# Mutating a minibinder against UPF0102 protein COW57_00885

Our target was UPF0102 protein COW57_00885, from Candidatus Roizmanbacteria.

Target sequence: MSLQSVGHRGEQLAQHYLTSLGFSIKECNYRTKLGEMDIIALKGGKLYFCEVKTRIGDLHGKPYEAVTYRKLQHIRRVAQAYLLQNSIKNSKLSLQVISIELLPSVGVKKIKMYEVI

Starting binder sequence: DVEEIVDSLIKTLREIKEENEENTHAFVYLGGGGYVIVYLDFEEKKFHFYLSSKEGEIKFSSSNLEEFKEKVLKNLKEFEEKAKQ

Folding the sequences together gives this model.
Amino acid sequence: MSLQSVGHRGEQLAQHYLTSLGFSIKECNYRTKLGEMDIIALKGGKLYFCEVKTRIGDLHGKPYEAVTYRKLQHIRRVAQAYLLQNSIKNSKLSLQVISIELLPSVGVKKIKMYEVI
Amino acid sequence: DVEEIVDSLIKTLREIKEENEENTHAFVYLGGGGYVIVYLDFEEKKFHFYLSSKEGEIKFSSSNLEEFKEKVLKNLKEFEEKAKQ
């Protein structure tokens, strides 16, 4: 399975994972001049800006990876662009990483969401 | 093999319960474009099953792990049979 093919399945799975947790998906692959956001979702009046990370064969994976300052600022700018484009005011934001770990054999793995902030 | 997949899904659910891994789901991709997610709702104390395929979606839950396992096995065997056609 190619890395590109794994990435597509990961984003689709993340959408279903979020839906199963009661989120409403607002955008997929939201793109601006400042960057992209994999998923934008809504739950309980709060917007969640989610980056999906998919890994293959990582048996010793850490619970989550640190987000660099540049990456965090990039994500914030994309989130601000979304709020402006949709005339959204006074909304609380959450930056999320959805971790998906795939193994080659049976393929049963875990999916979990981590808040960056 | 369906039985191996089911055993692995149930084993992973037990790990999630034992380690108190809230908001962690077990998933597997199936042949024919389908996939399964199972998880434990820690508040309701119910195991949840979600299967998505081109045929649609199947959902159920159970407080009893053995009953849950039997339903998961039944649904995955049915999916496998349809995928062969």

Every structure and binding effect we discuss here was predicted by computation, and none was measured.

## Val2→Ile and His25→Tyr

The first mutant combined Val2→Ile and His25→Tyr. Val2, in the binder's first helix, had no lasting contact with the target. His25, on its first strand, lay against the target's Tyr17 and Leu21, hydrogen-bonded to Ser20, and paired backbone to backbone with Ile111.

Together, the mutations appeared to impair predicted binding, so the starting design remained our baseline, the design to beat. The mutant could not be placed on the target with confidence, which left no new contacts to inspect. We might suspect that tyrosine was too large for the histidine's site, but this mutant alone could not separate the two changes.

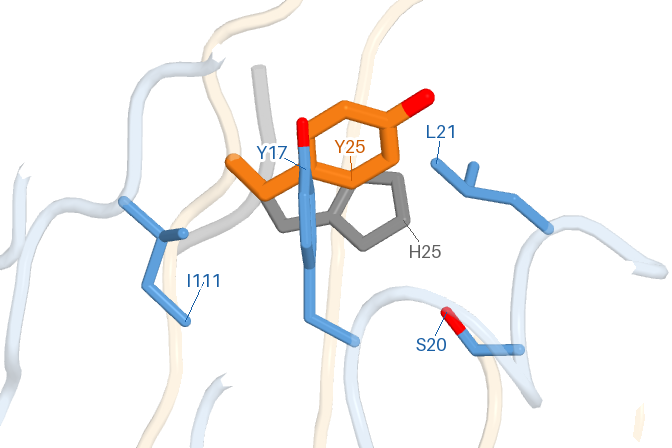
His25→Tyr beside target Tyr17, Ser20, Leu21 and Ile111, with the old side chain in gray, the new one in orange and the target's residues in blue. The close-ups each come from a single predicted structure, whose polar contacts are dashed; the text follows the consensus of the predictions, so the two can differ.

## Glu21→Leu and Thr24→Val

Next came Glu21→Leu, in a binder loop, and Thr24→Val, on the first strand. Both original residues met the target's Lys110, the glutamate through a salt bridge and the threonine through packing.

Provided both mutations were present, the binder's hold was predicted to loosen greatly, and we kept the baseline. No reliable bound arrangement emerged. The pair removed a negative charge and a hydroxyl beside a positively charged lysine, which plausibly made its surroundings too greasy, although either mutation could have done most of the damage.

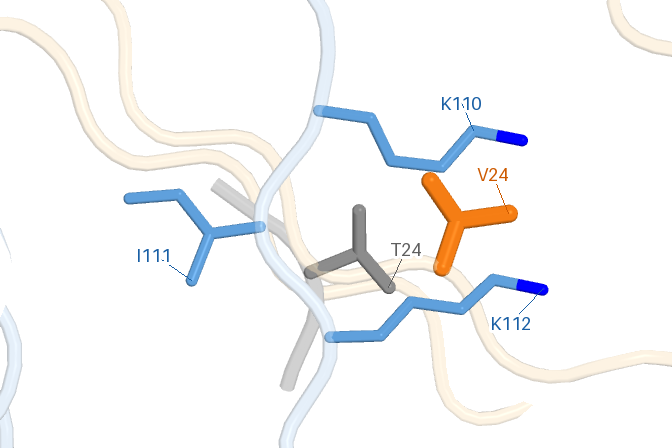
Thr24→Val with target Lys110, Ile111 and Lys112.

## Glu15→Thr

Glu15, in the binder's first helix, also formed a salt bridge with target Lys110. One change was made to the binder, Glu15→Thr, and the predicted outcome for binding was essentially no change. The baseline stood.

The shorter, uncharged threonine only grazed Lys110. Elsewhere, binder Tyr29 settled against target His16, while binder Tyr35 lost its hydrogen bond to that histidine. This salt bridge seemed dispensable, perhaps because binder Glu21 still offered the lysine a partner.

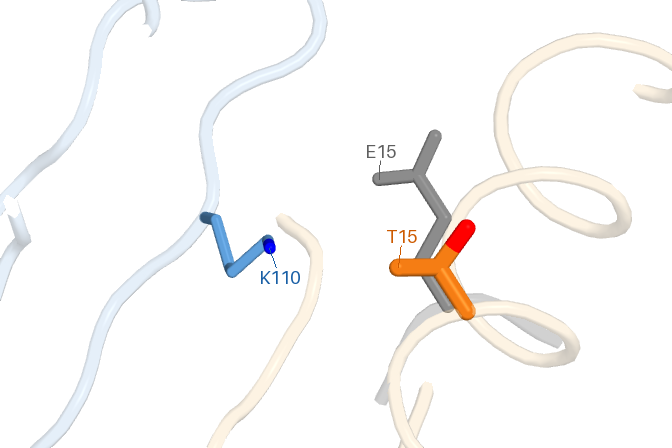
Glu15→Thr near target Lys110, with the old binder laid onto the new pose.

## His25→Tyr

This mutant carried His25→Tyr alone, replacing the binder histidine that touched target Tyr17, Ser20, Leu21 and Ile111. Following the mutation, the complex was predicted to be less stable, and the baseline kept its histidine.

Again there was no trustworthy placement, but now we could say that the change at position 25 was enough to do harm. A likely explanation was that histidine's compact ring combined packing and hydrogen bonding in a geometry the longer tyrosine could not reproduce.

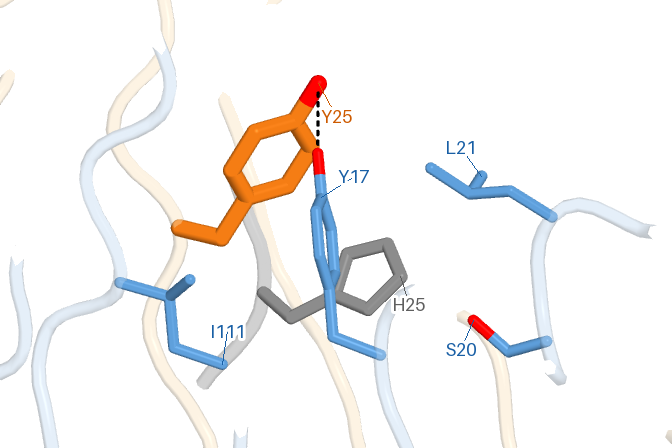
His25→Tyr among target Tyr17, Ser20, Leu21 and Ile111.

## Ser8→Ala

Back in the binder's first helix, Ser8 rested against target Val108. It was Ser8→Ala whose consequences we examined next: predicted binding improved, and this mutant became the baseline.

The alanine made only glancing contact with target Val106 and Val108. Binder Tyr29 gained packing against target His16 and binder Tyr35 lost its hydrogen bond there, but that same exchange had accompanied Glu15→Thr without benefit. The contacts therefore explained little. Alanine favors helices more than serine does, and its methyl group may have suited the neighboring valines better than a hydroxyl.

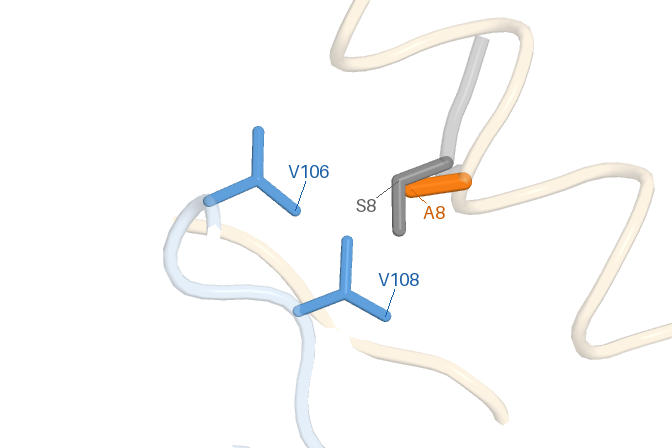
Ser8→Ala facing target Val106 and Val108.

## Ile37→Val and Tyr50→Lys

On top of Ala8 came Ile37→Val, on the binder's second strand, and Tyr50→Lys, on its third. In the baseline, Ile37 leaned on target Tyr17, and Tyr50 on target Ser20. Computed affinity following these mutations turned out higher, and both were carried forward.

Val37 just brushed target Ser20 and Leu21, while Lys50 lay against Ser20 and hydrogen-bonded to its backbone. The effects also spread: binder Asn23 gained a backbone pairing with target Met113, binder His25 gained a hydrogen bond to target Tyr17, and binder Phe27 packed against that same tyrosine. Slimmer side chains may have let the sheet settle more snugly against the target's helix, though neither mutation could be credited separately.

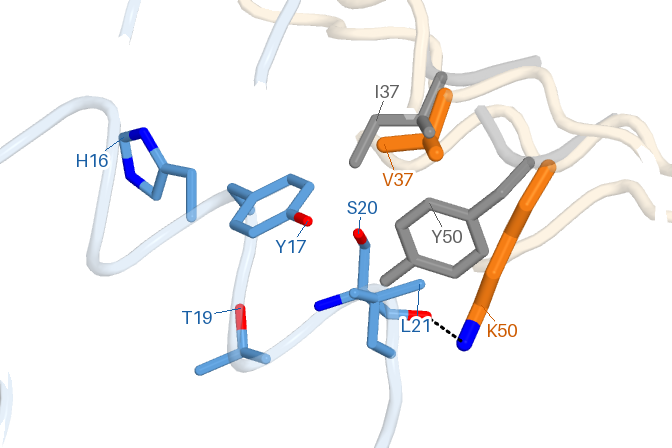
Ile37→Val and Tyr50→Lys alongside target His16, Tyr17, Thr19, Ser20 and Leu21.

## Thr12→Val, Leu40→Tyr and Ser52→Ile

The next mutant brought together Thr12→Val, Leu40→Tyr and Ser52→Ile. Thr12, in the binder's first helix, touched target Lys110. Leu40, on the second strand, had no persistent target contact, and Ser52, on the third, skimmed target Ser20.

The trio appeared to improve predicted binding, and all three entered the baseline. Val12 kept the contact with Lys110, Tyr40 stayed out of the interface, and Ile52 now packed against Ser20. Binder Tyr35 gained a hydrogen bond to the backbone of target His16, while binder Glu15 lost its salt bridge and binder Lys50 its packing. Isoleucine's larger nonpolar surface could have helped, but its contribution was never isolated.

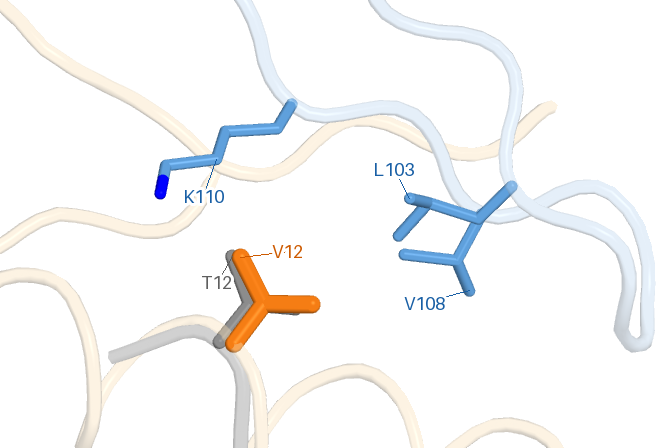
Thr12→Val with target Leu103, Val108 and Lys110.

## Lys11→Arg

Lys11 sat in the binder's first helix without engaging the target. With Lys11→Arg present, the binder's grip was expected to stay about the same, so the baseline was retained.

Arginine found no steady partner on the target either. Exchanging one long, positive side chain for another outside the interface presumably gave the target little to notice.

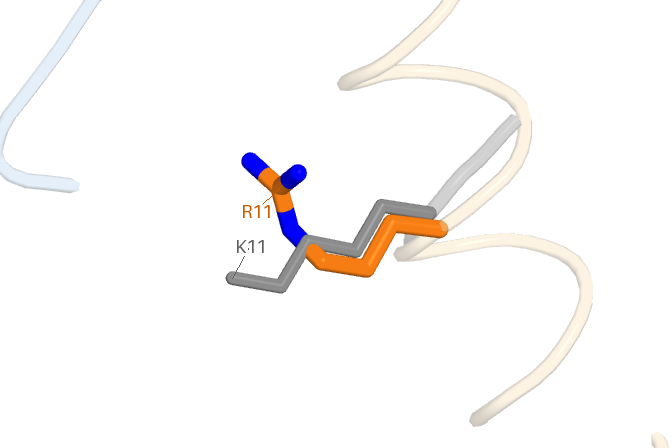
Lys11→Arg, with no target residue near enough to be drawn.

## Gly34→Ala

Gly34, on the binder's second strand, likewise had no regular contact with the target. A single change was made, Gly34→Ala, and the computed outcome for binding was a decline. Glycine stayed in the baseline.

The alanine did not engage the target, but other residues changed. Binder Tyr29 lost its packing against target Leu13 and its hydrogen bond to target His16, and binder Tyr35 lost its bond to the His16 backbone. The salt bridge from binder Glu15 to target Lys110 returned without making up the difference. Glycine's small size or backbone freedom may have been needed to position those tyrosines.

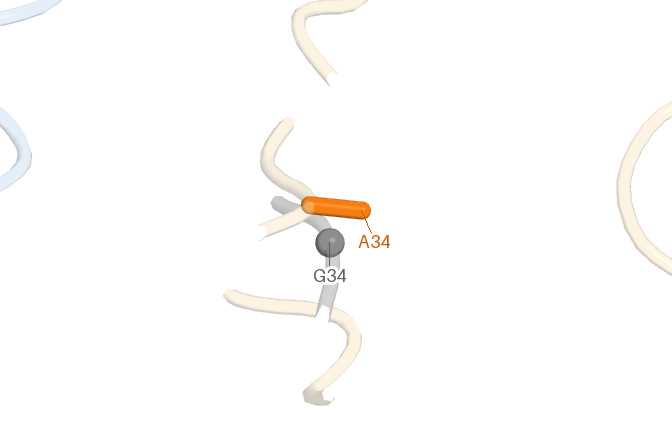
Gly34→Ala, with no target residue within drawing range.

## Ile5→Met and His25→Met

We then saw Ile5→Met paired with His25→Met. Ile5, in the binder's first helix, lightly touched target Val106 and Val108. His25 hydrogen-bonded to target Tyr17, nestled against Tyr17 and Leu21, and maintained its backbone pairing with Ile111.

Following these mutations, the modelled complex was far less stable, and neither was kept. The binder's position on the target became uncertain. Flexible methionine lacks histidine's ring and its hydrogen-bonding nitrogens, so, like tyrosine, it may have been a poor match for this site. A contribution from Met5 could not be excluded.

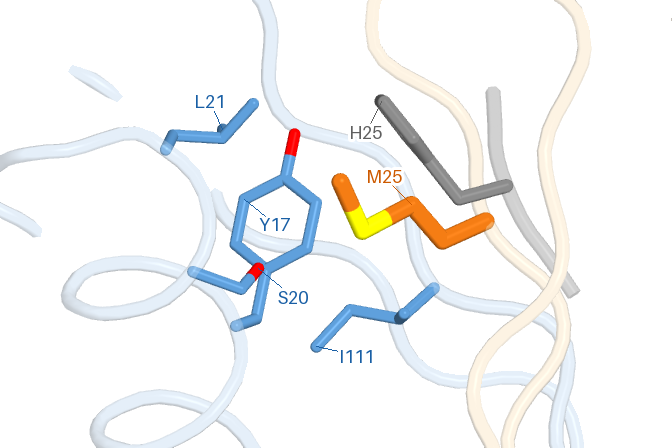
His25→Met next to target Tyr17, Ser20, Leu21 and Ile111.

## Lys59→Arg and Phe79→Tyr

Neither Lys59, on the binder's fourth strand, nor Phe79, in its second helix, made sustained contact with the target. It was Lys59→Arg and Phe79→Tyr whose consequences we followed here: predicted binding held roughly level, and the baseline did not move.

Both replacements remained outside the interface, although binder Ile52 lost its packing against target Ser20. That loss carried no evident cost, which cautioned us against giving Ile52 too much credit for the earlier gain.

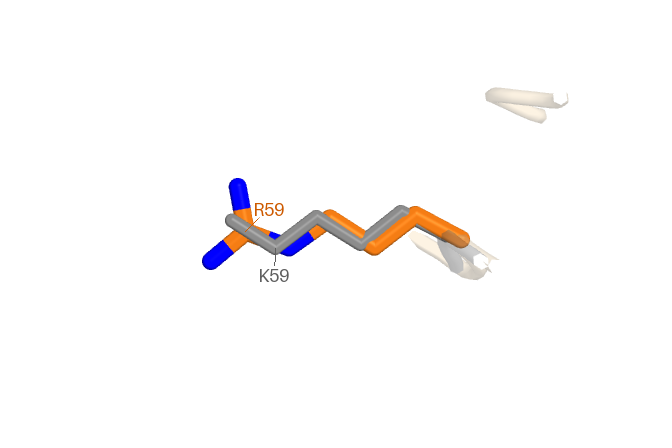
Lys59→Arg, with no target residue close enough to show.

## Glu19→Lys and Tyr39→Gly

This mutant joined Glu19→Lys, in the binder's first helix, with Tyr39→Gly, on its second strand. Neither original residue had a steady partner on the target. Predicted affinity following the pair turned out higher, and both mutations joined the baseline.

The new residues had no steady target contacts either, but binder Thr24 gained packing against target Lys112. Reversing a charge or removing a bulky ring might have subtly adjusted the binder's shape. The contacts did not establish why the pair helped, or which member mattered.

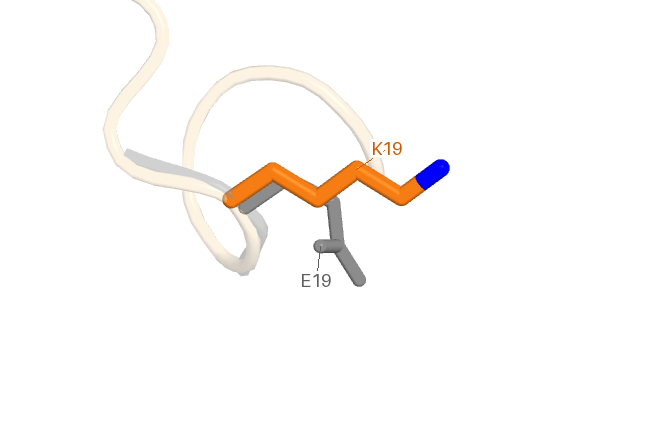
Glu19→Lys, with no target residue sufficiently near to appear.

## Glu15→Thr and Leu76→Ile

Glu15→Thr came up again, now with Leu76→Ile. In this baseline, binder Glu15 once more formed its salt bridge with target Lys110, while Leu76, in the binder's second helix, lay outside the interface.

The mutations appeared to have no real effect on predicted binding and were not adopted. Thr15 scarcely reached Lys110, and Ile76 made no lasting target contact. In a different background, then, this salt bridge again looked optional.

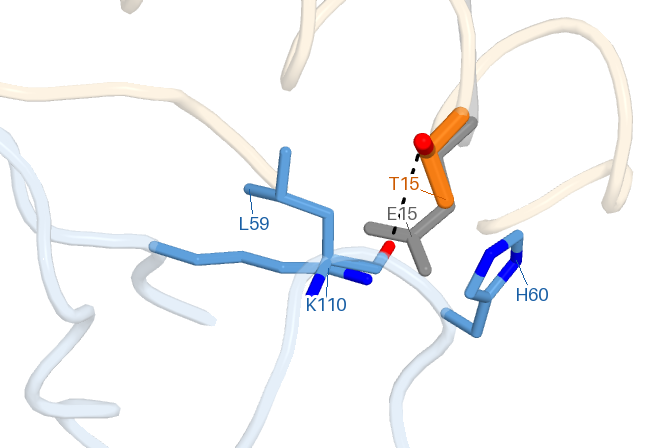
Glu15→Thr with target Leu59, His60 and Lys110.

## Glu4→Val, Asn23→Phe and Phe27→Tyr

Here the mutations were Glu4→Val, Asn23→Phe and Phe27→Tyr. Glu4, in the binder's first helix, grazed target Val106, and the loop residue Asn23 paired its backbone with target Met113. Phe27, on the first strand, sat against target Leu13, His16 and Ile111 and paired its backbone with Lys109.

Provided all three were present, the binder's hold was predicted to loosen sharply, so the baseline stayed. Yet many contacts looked healthy. Val4 packed against Val106, Phe23 preserved the backbone bond, and binder Val37 gained packing against target Ser20. Tyr27 kept the old contacts, adding packing against Lys109 and a hydrogen bond to His16.

Binder Tyr29, however, lost its packing against Leu13 and its own hydrogen bond to His16. The new hydroxyl may have competed with it, or been costly to bury in a largely nonpolar site, though the other two mutations could have shared the blame.

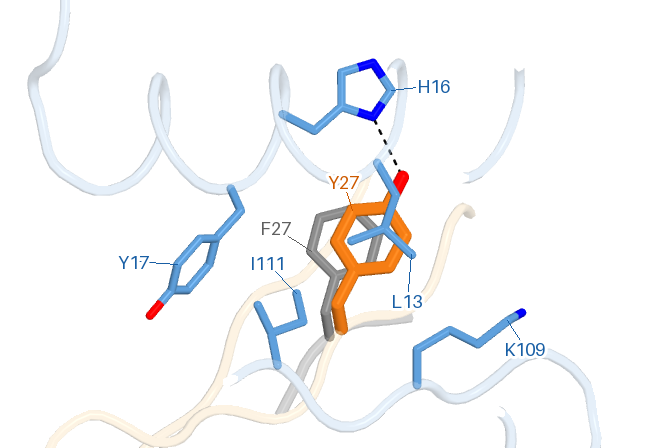
Phe27→Tyr amid target Leu13, His16, Tyr17, Lys109 and Ile111.

## Gly34→Ala again

Binder Gly34 still had no consistent target contact. The change Gly34→Ala was made to the newer baseline, and the predicted outcome for binding was again a decline, so we kept glycine.

Ala34 stayed clear of the target, while binder Tyr29 lost its packing against target Leu13 and His16, along with its hydrogen bond to His16. Seeing Tyr29 disturbed in both backgrounds strengthened the inference that position 34 acted indirectly through it.

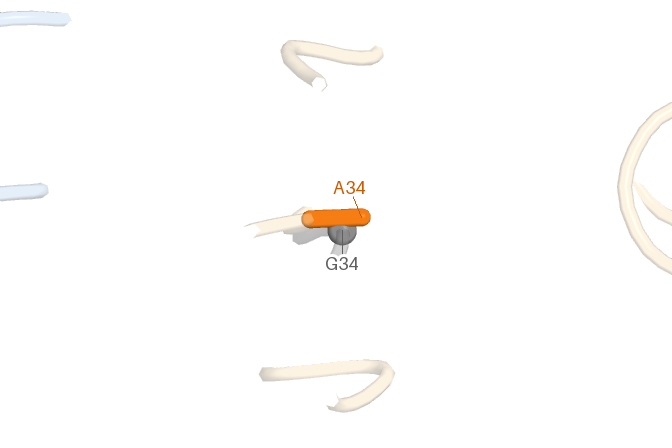
Gly34→Ala, with no target residue close enough to include.

## Asn23→Glu, His25→Ser and Ala26→Glu

This mutant altered the binder's first strand and the loop before it with Asn23→Glu, His25→Ser and Ala26→Glu. Asn23 had bonded to the backbone of target Met113, His25 had engaged target Tyr17, Leu21 and Ile111, and Ala26 had brushed target Val108 and Lys109.

Following these mutations, the complex was computed to be far less stable, and the baseline was unchanged. No dependable binding geometry was found. Serine probably could not fill the histidine's space, and the glutamates may have put charge where the chains needed to meet closely, but we could not disentangle those effects.

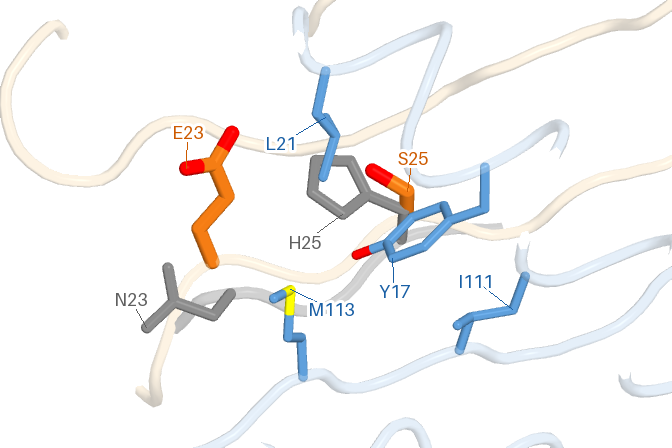
His25→Ser and Asn23→Glu near target Tyr17, Leu21, Ile111 and Met113, with the mutant laid onto the earlier design's pose.

## The final design and what the target wanted

The best design overall was the baseline established by Glu19→Lys and Tyr39→Gly, which also carried Ser8→Ala, Thr12→Val, Ile37→Val, Leu40→Tyr, Tyr50→Lys and Ser52→Ile. It was predicted to bind far better than the starting design, with a confidently modelled interface.

Final binder sequence: DVEEIVDALIKVLREIKEKNEENTHAFVYLGGGGYVVVGYDFEEKKFHFKLISKEGEIKFSSSNLEEFKEKVLKNLKEFEEKAKQ

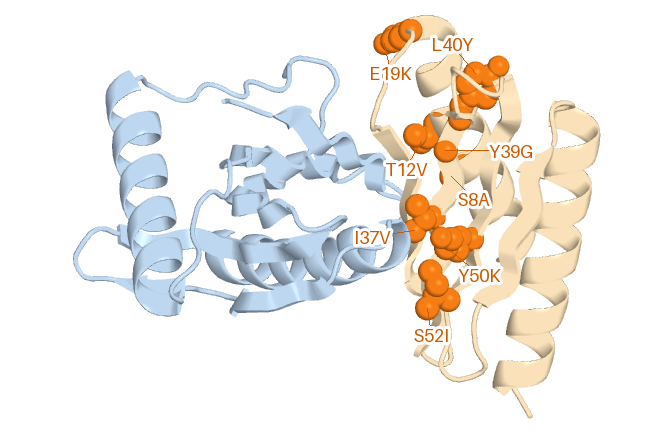
The whole final complex, with the target in pale blue, the binder in pale orange and the side chains that differ from the start as orange spheres.

So what did the predictions favor? They favored a binder whose backbone at positions 23, 25 and 27 paired with target Met113, Ile111 and Lys109. From that stretch, rings reached the target's helix: a compact, hydrogen-bonding histidine at 25 for Tyr17 and Leu21, and a nonpolar phenylalanine at 27 and a tyrosine at 29 for Leu13 and His16. Binder Tyr35 added contact with His16, and glycine at 34 seemed to keep the tyrosines in place.

Around that center, the favored binder placed nonpolar Ala8, Leu9 and Val28 against target Val108. Its Val12, Glu21 and Thr24 surrounded target Lys110, with Glu15 optional. Its sheet met target Tyr17 and Ser20 through a small Val37, a hydrogen-bonding Lys50 and a nonpolar Ile52, each introduced only in combination.

The predictions argued against replacing the binder's His25 or enlarging its Gly34. More tentatively, because the mutations came in groups, they argued against making binder positions 21 and 24 both greasy, putting acidic residues at 23 and 26, or adding a hydroxyl to the ring at 27.